An antibody Fv against a two-component system regulatory protein

The binder covers parts of two helices, a strand and adjoining loops, a surface that mixes hydrophobic and charged side chains. It belongs to a two-component system regulatory protein from Oceanospirillales.

Target sequence: MTKVLLVDDQTIVLLGIAKLLEVSGDIDVLAMLSSGEACIEYLSEHPLPDVILLDIHMPEMNGIDVLKKINKSYTAPVIFLTTFDDEYLCQQAEELGAKGLLKKNIGLEQLLASILKVAAGGHLFPANTPKNISKMTAREDLIARSLVQGKTNKEIAAVHHLSPGTVRNYASNLFEKLGVRNRAEAVVKLKERGLF

Starting design: VH: QVQLQESGPGLVKPSETLSLTCTVSGFSHGIHPYHWVRQAPGKGLEWLGVILEDGQTEYNTPFTSRLTISVDTSKNQFSLKLSSVTAADTAVYYCARSLVTTLEHWGQGTLVTVSS VL: EIVLTQSPDFQSVTPKEKVTITCRASQSVGSFLHWYQQKPDQSPKLLIKHVSKLQSGIPSRFSGSGSGTDFTLTINSLEAEDAATYYCQQENLLRYTFGQGTKLEIK

The predicted pose of the binder on its target:
């Protein structure tokens, strides 16, 4: 049986996915974990699963942050689950070494096939994904996190020892990379991606 | 190995509140629904309700006005309160834990008698 | 509310014989139908989950079949230790229901 670990902050989602996977007869759900911290703790205390199904949109420690921590210590394959289909997110997931990214509304048959493929050593990414969005710099990432927290440009400047003008320039570059026109649209886009 | 143990008074007077606690021991990672099930003497199993670790509950319809299930994650306990009891509430009460849709771990059960 | 009706309520059976217990659901429960054994003065024990998946440690003489609304538990060659009450159970939207039970006794 393929051993799977489920990670999602919504208990009903965990129960629903686990229920569907166990009906197949090919999947053994080892645990349903409600946070990134619980996932890391599980991996430190148990044998590795064949696949981790990992939600991106989690409070405190999102799925991308979880994958970065997993990669420091473990070789467990990760498939991300997401509510959004976003080329930037797919590229970031692939670069970090995830084995795939799937929408949560995927059909059961396709989900099972994806799990079995990754458990066998495959991946779910196309050879090259065209992209319209450039990677965020380290500075842009800091600005994005601060924007989602509701900080003003002055507050961001004070915390990170930058001028307000420099913060405005980073924010402007971030908006262009996200394809948004203003701060309000940026916050919506960043929350939809579940990175922040 | 996960173990569940019921505790509480074995005798409750009519019209009072039946109160039981289930203590969960043995470490198990993850989210598990916790249940109360009862069995009147010589009768079948009757599901009372379930609680999730986030506090969401579902109750069997006849009990919705009388039943409260609560969880105390800091003590690894969940509790049952059944108000306005009658002799019909005399039963063995089980706590149980489900994995997905099956009740895989059961307490040993505790008899509660409702009598004057 | 989903009602599970088992048949028969009671059966007296000779060892080595085949026993069939049925469970009928008032609505389709898909494959979310499970079977439990309860011996006298014991807690229930899961035998079969998802209609036909035999649990670890359960003898192979136990099997399950069915779909939708009609389900069957079979004991292919009854042993004396199988004297117990058997329950079917379903789950739908976190709501659990048991059948009324089938008591098996050995002649």
């Amino acid at each position: 049986m393929t051993k799977v670990l489920l990670v999602d902050d919504q208990t009903i989602v965990l129960l629903g996915i686990a229920k569907l996977l166990e009906v197949s007869g090919d999947i053994d759900v080892l645990a349903m974990l409600s946070s990134g911290e619980a996932c890391i703790e599980y991996l430190s205390e148990h044998p590795l699963p064949d696949v981790i199904l990992l939600d991106i949109h989690m409070p405190e420690m999102n799925g991308i942050d979880v994958l970065k921590k997993i990669n420091k210590s473990y070789t467990a394959p990760v498939i991300f689950l997401t509510t959004f289909d976003d080329e930037y997110l797919c590229q970031q997931a692939e670069e970090l070494g995830a084995k795939g990214l799937l929408k949560k509304n995927i059909g059961l048959e396709q989900l099972l096939a994806s799990i079995l493929k990754v458990a066998a050593g495959g991946h779910l990414f196309p050879a090259n994904t065209p992209k319209n969005i450039s990677k965020m710099t380290a500075r842009e990432d800091l600005i994005a996190r601060s924007l989602v927290q509701g900080k003003t440009n002055k507050e961001i400047a004070a915390v990170h020892h930058l001028s307000p003008g420099t913060v405005r320039n980073y924010a402007s570059n971030l908006f262009e990379k996200l394809g948004v026109r203003n701060r309000a649209e940026a916050v919506v886009k960043l929350k939809e991606r579940g990175l922040f | 190995q996960v173990q569940l143990q019921e505790s509480g008074p074995g005798l409750v007077k009519p019209s009072e509140t039946l109160s039981l606690t289930c203590t969960v021991s043995g470490f198990s990672h993850g989210i598990h629904p916790y249940h109360w099930v009862r069995q009147a003497p010589g009768k079948g199993l009757e599901w009372l309700g379930v609680i999730l670790e986030d506090g969401q509950t579902e109750y069997n319809t006849p009990f919705t006005s009388r039943l409260t299930i609560s969880v105390d994650t800091s003590k690894n306990q969940f509790s049952l309160k059944l108000s306005s009891v009658t002799a019909a509430d005399t039963a063995v009460y089980y706590c149980a834990r489900s994995l997905v849709t099956t009740l895989e771990h059961w307490g040993q059960g505790t008899l509660v008698t409702v009598s004057s | 509310e989903i009602v599970l009706t088992q048949s028969p309520d009671f059966q007296s059976v000779t060892p080595k014989e085949k026993v069939t217990i049925t469970c009928r659901a008032s609505q389709s429960v898909g494959s979310f139908l499970h079977w439990y054994q309860q011996k006298p003065d014991q807690s229930p024990k899961l035998l079969i989950k998802h209609v036909s998946k035999l649990q670890s440690g359960i003898p192979s003489r136990f099997s399950g079949s069915g779909s939708g609304t009609d389900f069957t538990l079979t004991i292919n060659s009854l042993e004396a230790e199988d004297a117990a009450t058997y329950y079917c159970q379903q789950e739908n939207l976190l709501r659990y229901t048991f059948g009324q039970g089938t008591k098996l006794e050995i002649k």

Binder residues carry H: for the heavy chain or L: for the light, target residues have no prefix, and numbering is sequential along each chain. All structures and outcomes here come from computation, not from experiment.

1. What does I to L at position H:31 do to the starting design, our first incumbent? Predicted affinity decreases. This CDR-H1 residue keeps its backbone hydrogen bond to the backbone of M32, but its packing shifts from T11 and S34 to T11, L14 and M32. The two side chains are equal in size, so the site seems to prefer isoleucine's shape.

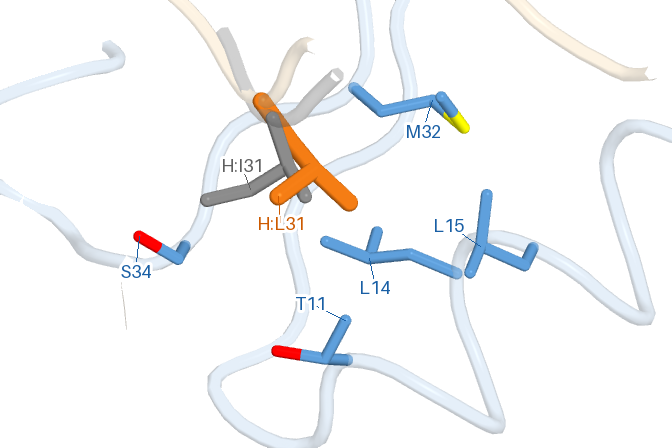
I to L at position H:31 beside T11, L14, M32 and S34, with the old side chain gray, the new one orange and target residues blue. Each close-up shows one of several predicted models, with close polar atoms joined by dashes; the text goes by what most predictions agree on, which may be fewer bonds.

2. How does I to G at position H:31 fare alongside E to D at position L:91? The design scores far below the incumbent. It cannot be placed reliably on the target, so only the old contacts guide us. Glycine removes the side chain that lies against T11 and S34, while aspartate shortens the CDR-L3 acid that forms a salt bridge with K19. Either could be responsible.

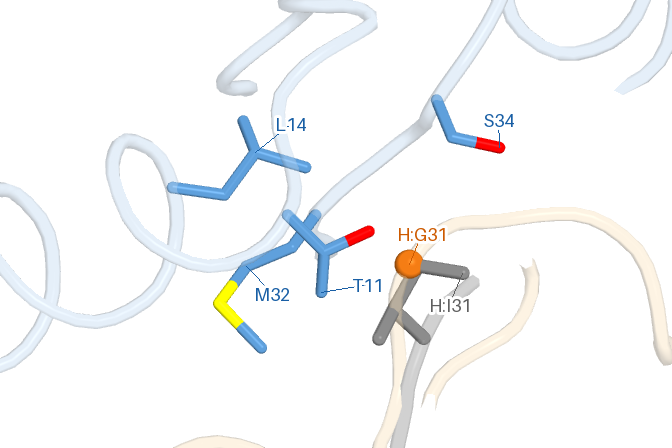
I to G at position H:31, with T11, L14, M32 and S34.

3. What about L to T at position H:52 with F to E at position L:32? Predicted affinity decreases. In CDR-H2, threonine keeps T11 but loses L15; in CDR-L1, glutamate keeps V23 but loses the ring's contact with K19. New hydrogen bonds, from H:D54 to T11 and from the L:E91 backbone to K19, apparently do not repay the lost hydrophobic packing.

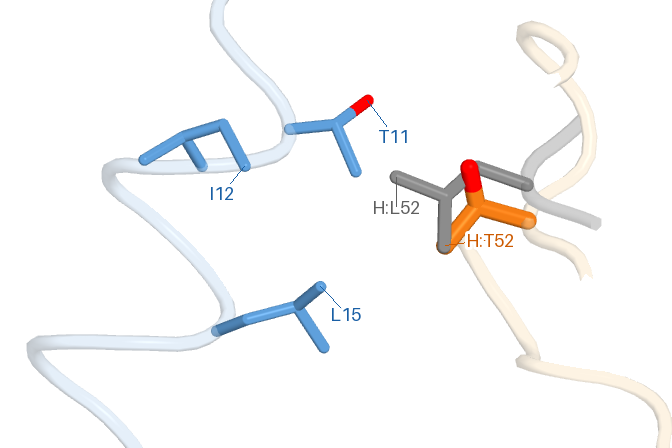
L to T at position H:52, near T11, I12 and L15.

4. What follows from N to G at position L:92? Predicted affinity increases greatly, and this design becomes the incumbent. The CDR-L3 asparagine has no stable partner on the target, whereas glycine hydrogen-bonds to K19 through its backbone. Elsewhere H:D54 bonds to T11 and L:H50 meets E22 and V23, although H:P33 and H:L52 leave L15. Glycine allows backbone angles that other residues resist, which may let the loop settle against K19.

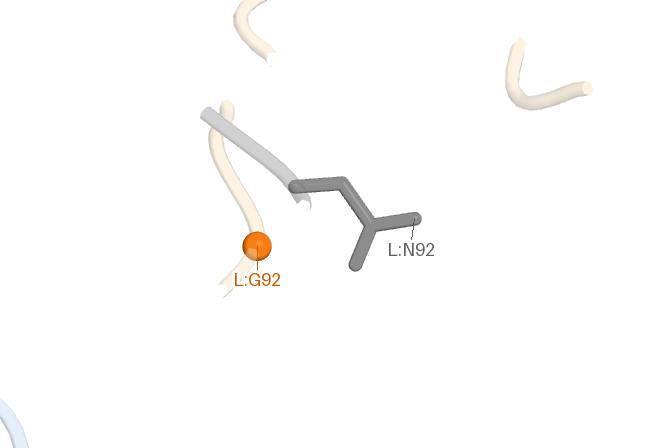
N to G at position L:92, with no target residue near enough to draw.

5. Where does I to T at position H:31, paired with L to F at position L:94, leave us? Far below the incumbent, and without a dependable model of the complex. Threonine brings a hydroxyl to the spot where isoleucine nestles among T11, L14, M32 and S34, and phenylalanine enlarges a CDR-L3 residue resting on I12. Polarity, crowding or both could be the cause.

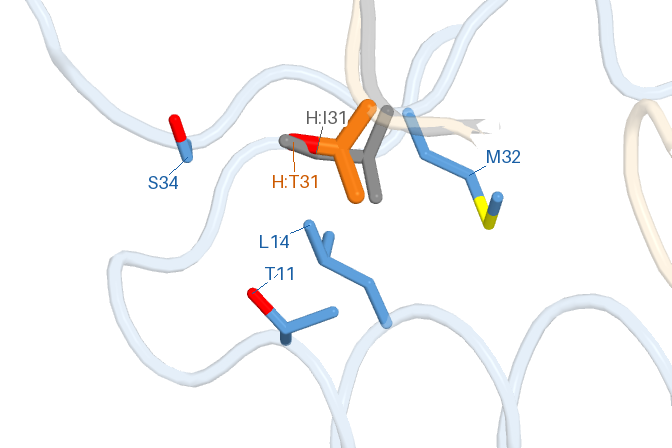
I to T at position H:31, among T11, L14, M32 and S34.

6. How does the target take H to Y at position L:50? The design scores below the incumbent. The CDR-L2 tyrosine retains histidine's contacts with E22 and V23 and adds a hydrogen bond to E22, but framework residue L:K49 loses its salt bridge to that same glutamate. The new bond seems to displace a more valuable one.

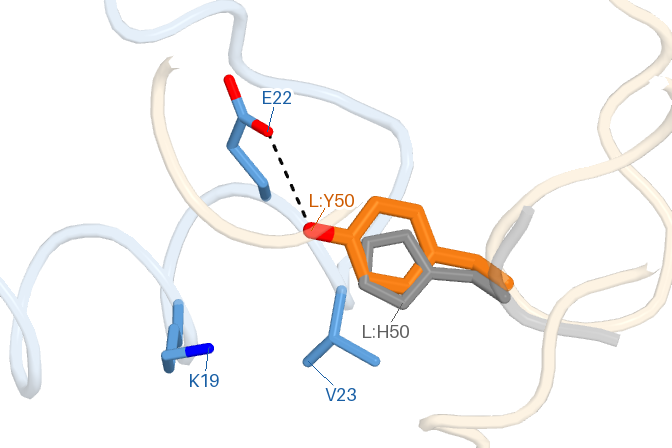
H to Y at position L:50, facing K19, E22 and V23.

7. What is the effect of G to A at position L:92? A large decrease in predicted affinity. The backbone hydrogen bond to K19 gives way to a faint contact, neighbouring L:L93 comes off I12 and L15, and L:H50 loses V23, though H:L52 regains L15. One methyl group appears enough to disturb the loop, consistent with the advantage of glycine over asparagine.

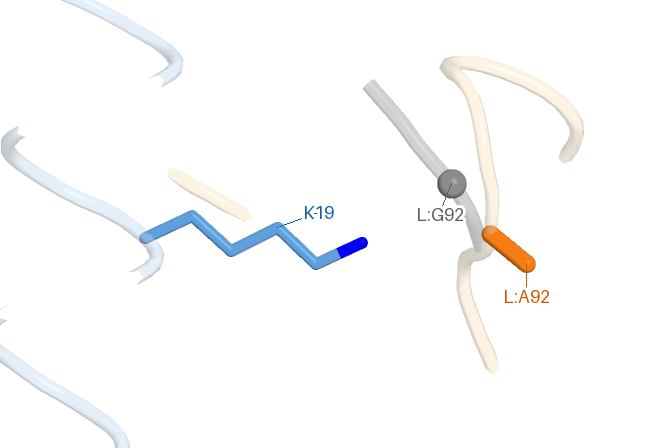
G to A at position L:92, next to K19.

8. Which way do L to F at position H:99 and K to R at position L:53 move things? Predicted affinity increases, and both edits pass into the new incumbent. In CDR-H3, leucine only grazes V29 and M32, but phenylalanine lies across V29, L30, A31 and M32. In CDR-L2, lysine hardly reaches M1, while arginine hydrogen-bonds to the backbone of E22 and V23. H:T101 and L:H50 also gain bonds to E22. Both edits look useful, but their shares cannot be separated.

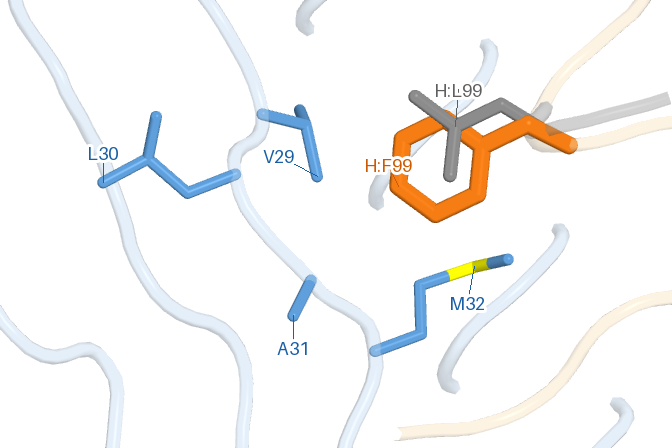
L to F at position H:99, with V29, L30, A31 and M32.

9. What comes of F to V at position H:99 plus E to W at position L:91? Predicted affinity decreases sharply, and no trustworthy arrangement on the target emerges. Valine is probably too short to cover V29 through M32 as the ring does, and bulky, neutral tryptophan cannot reproduce glutamate's salt bridge with K19.

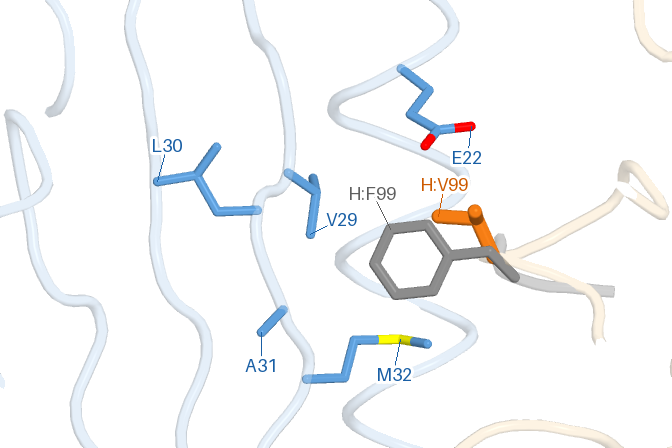
F to V at position H:99, with E22 and V29 through M32.

10. And F to M at position H:99, again with E to W at position L:91? This too scores far below the incumbent, with its placement uncertain. A longer, flexible substitute for the ring on V29 through M32 brings no rescue. Suspicion falls on the shared removal of K19's acidic partner, although that edit is not tested alone.

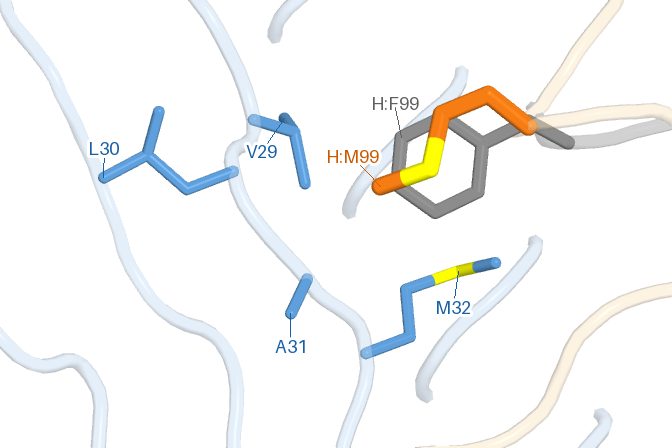
F to M at position H:99, alongside V29 through M32.

11. What happens with H to R at position H:29 and G to D at position H:30? Predicted affinity is about unchanged, and the incumbent stays. The CDR-H1 histidine lies against E41, Y42 and H46 and hydrogen-bonds to E45; arginine instead touches A38 and forms a salt bridge with E41. Aspartate meets A31, where glycine only skims M32 and L33. One set of contacts seems to substitute for the other.

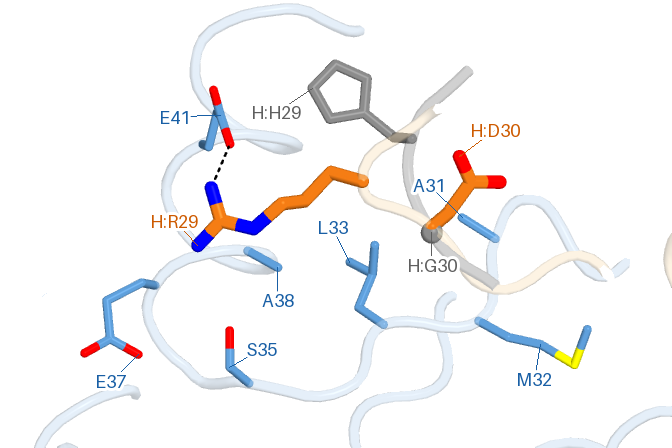
H to R at position H:29 and G to D at position H:30, with A31, M32, L33, A38 and E41.

12. How do F to L at position H:99 and T to S at position H:101 compare with the incumbent? They score about level and are not kept. Leucine merely brushes V29, L30 and M32, and serine trades threonine's hydrogen bond to E22 for marginal contact with K19 and E22. L:H50 also loses its bond to E22, while L:Y96 gains one to K19. That gain may compensate, or the ring may matter less than its contacts suggest.

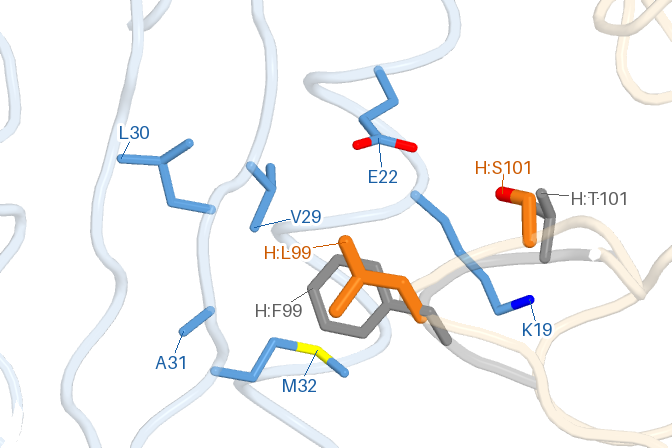
F to L at position H:99 and T to S at position H:101, with K19, E22 and V29 through M32.

13. What does S to A at position L:31 bring? No appreciable change in predicted affinity, so serine stays. Both residues sit in CDR-L1, just within reach of V23. Hydrogen bonds from H:T101 and L:H50 to E22, and from L:R53 to the V23 backbone, disappear, which suggests that they contribute little.

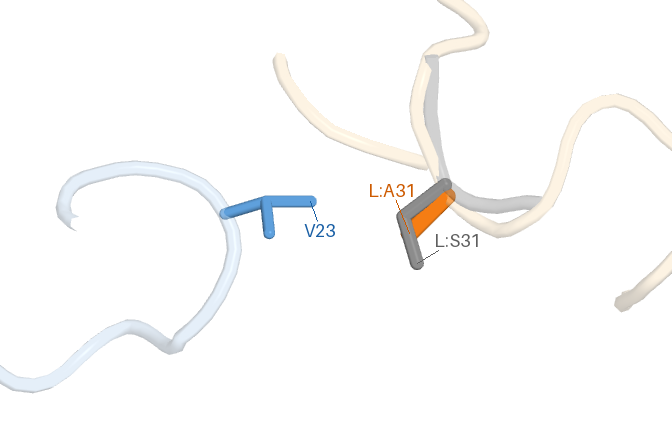
S to A at position L:31, near V23.

14. What of P to L at position H:33 together with S to N at position L:31? The design scores above the incumbent and replaces it. The CDR-H1 leucine rests on L15, as proline does, and asparagine is as peripheral to V23 as serine. H:T101 and L:H50 lose their hydrogen bonds to E22. These contacts do not explain the gain or show which edit supplies it.

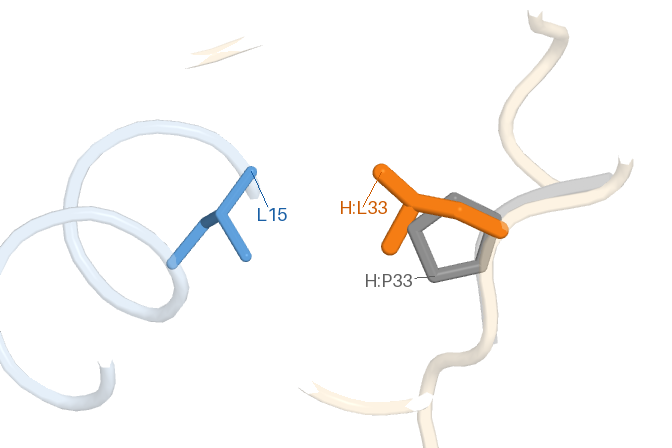
P to L at position H:33, beside L15.

15. Where do H to I at position H:29 and F to L at position H:99 land? Far below the incumbent. Isoleucine keeps E41 and Y42 and adds L33 and A38, but gives up H46 and the hydrogen bond to E45. Leucine makes only glancing contact where the ring covers V29 through M32. H:I31 also leaves T11, H:Q56 leaves I12, and the H:V100 backbone loses its bond to K19. Since H:L99 is tolerated in design 12, a nonpolar residue facing the acidic helix is the likelier cause, though unproven.

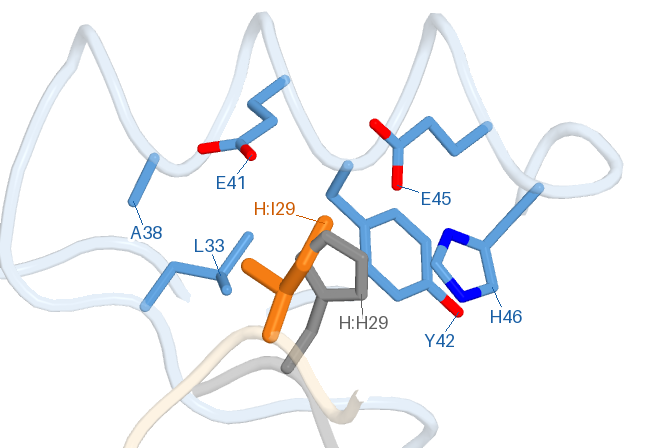
H to I at position H:29, with L33, A38, E41, Y42, E45 and H46.

16. What results from F to I at position H:99 with G to L at position L:92? Predicted affinity decreases steeply. Isoleucine scarcely reaches the stretch that phenylalanine covers, and leucine lacks glycine's backbone bond to K19. The contacts of H:I31 with T11 and H:Q56 with I12 vanish again, as does the H:V100 bond to K19, while H:V100 gains V29 and L:R53 gains M1 and the I27 backbone. Given design 7, losing glycine could account for much of the drop.

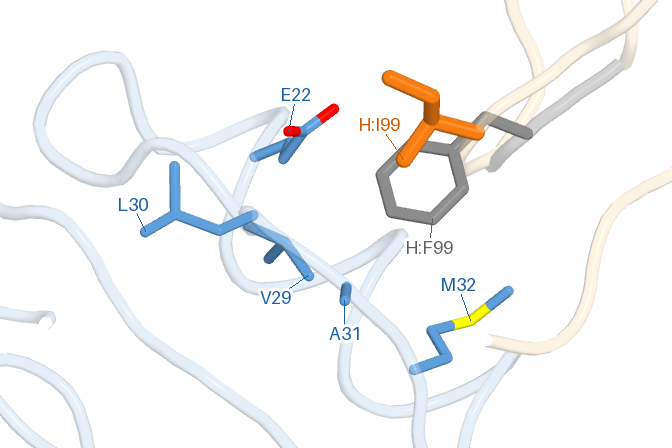
F to I at position H:99, near E22 and V29 through M32.

The best overall is design 14, with predicted affinity far above the start and a confidently modelled interface. It carries N to G at position L:92, L to F at position H:99, K to R at position L:53, P to L at position H:33 and S to N at position L:31.

Final design: VH: QVQLQESGPGLVKPSETLSLTCTVSGFSHGIHLYHWVRQAPGKGLEWLGVILEDGQTEYNTPFTSRLTISVDTSKNQFSLKLSSVTAADTAVYYCARSFVTTLEHWGQGTLVTVSS VL: EIVLTQSPDFQSVTPKEKVTITCRASQSVGNFLHWYQQKPDQSPKLLIKHVSRLQSGIPSRFSGSGSGTDFTLTINSLEAEDAATYYCQQEGLLRYTFGQGTKLEIK

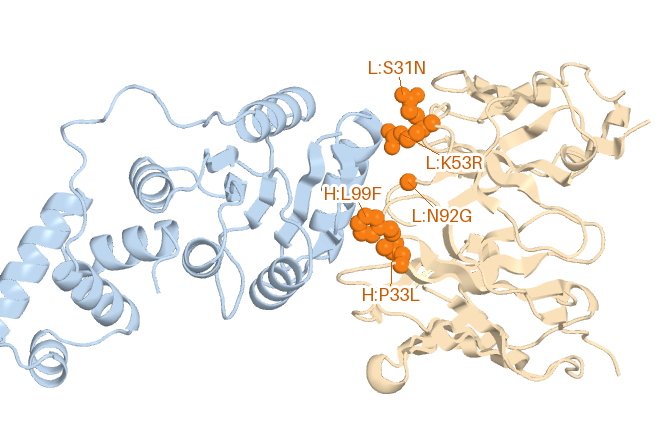
The whole final complex, with the target pale blue, the binder pale orange and side chains that differ from the start as orange spheres.

So what does this target want? Around K19, the predictions favor glycine at L:92, the clearest single preference, and glutamate at L:91, though the evidence there comes from paired edits. They favor isoleucine at H:31 against T11 and M32, and seemingly hydrophobic residues at H:52 and L:32. Near E22 they prefer histidine at L:50 with the L:K49 salt bridge intact, and near E41 and E45, a hydrogen-bonding or positive residue at H:29. H:F99 with L:R53, and H:L33 with L:N31, are favored as pairs. The predictions argue against any of the tested side chains at L:92, leucine at H:31 and tyrosine at L:50, and more tentatively against shrinking H:31, replacing L:E91 or making H:29 nonpolar.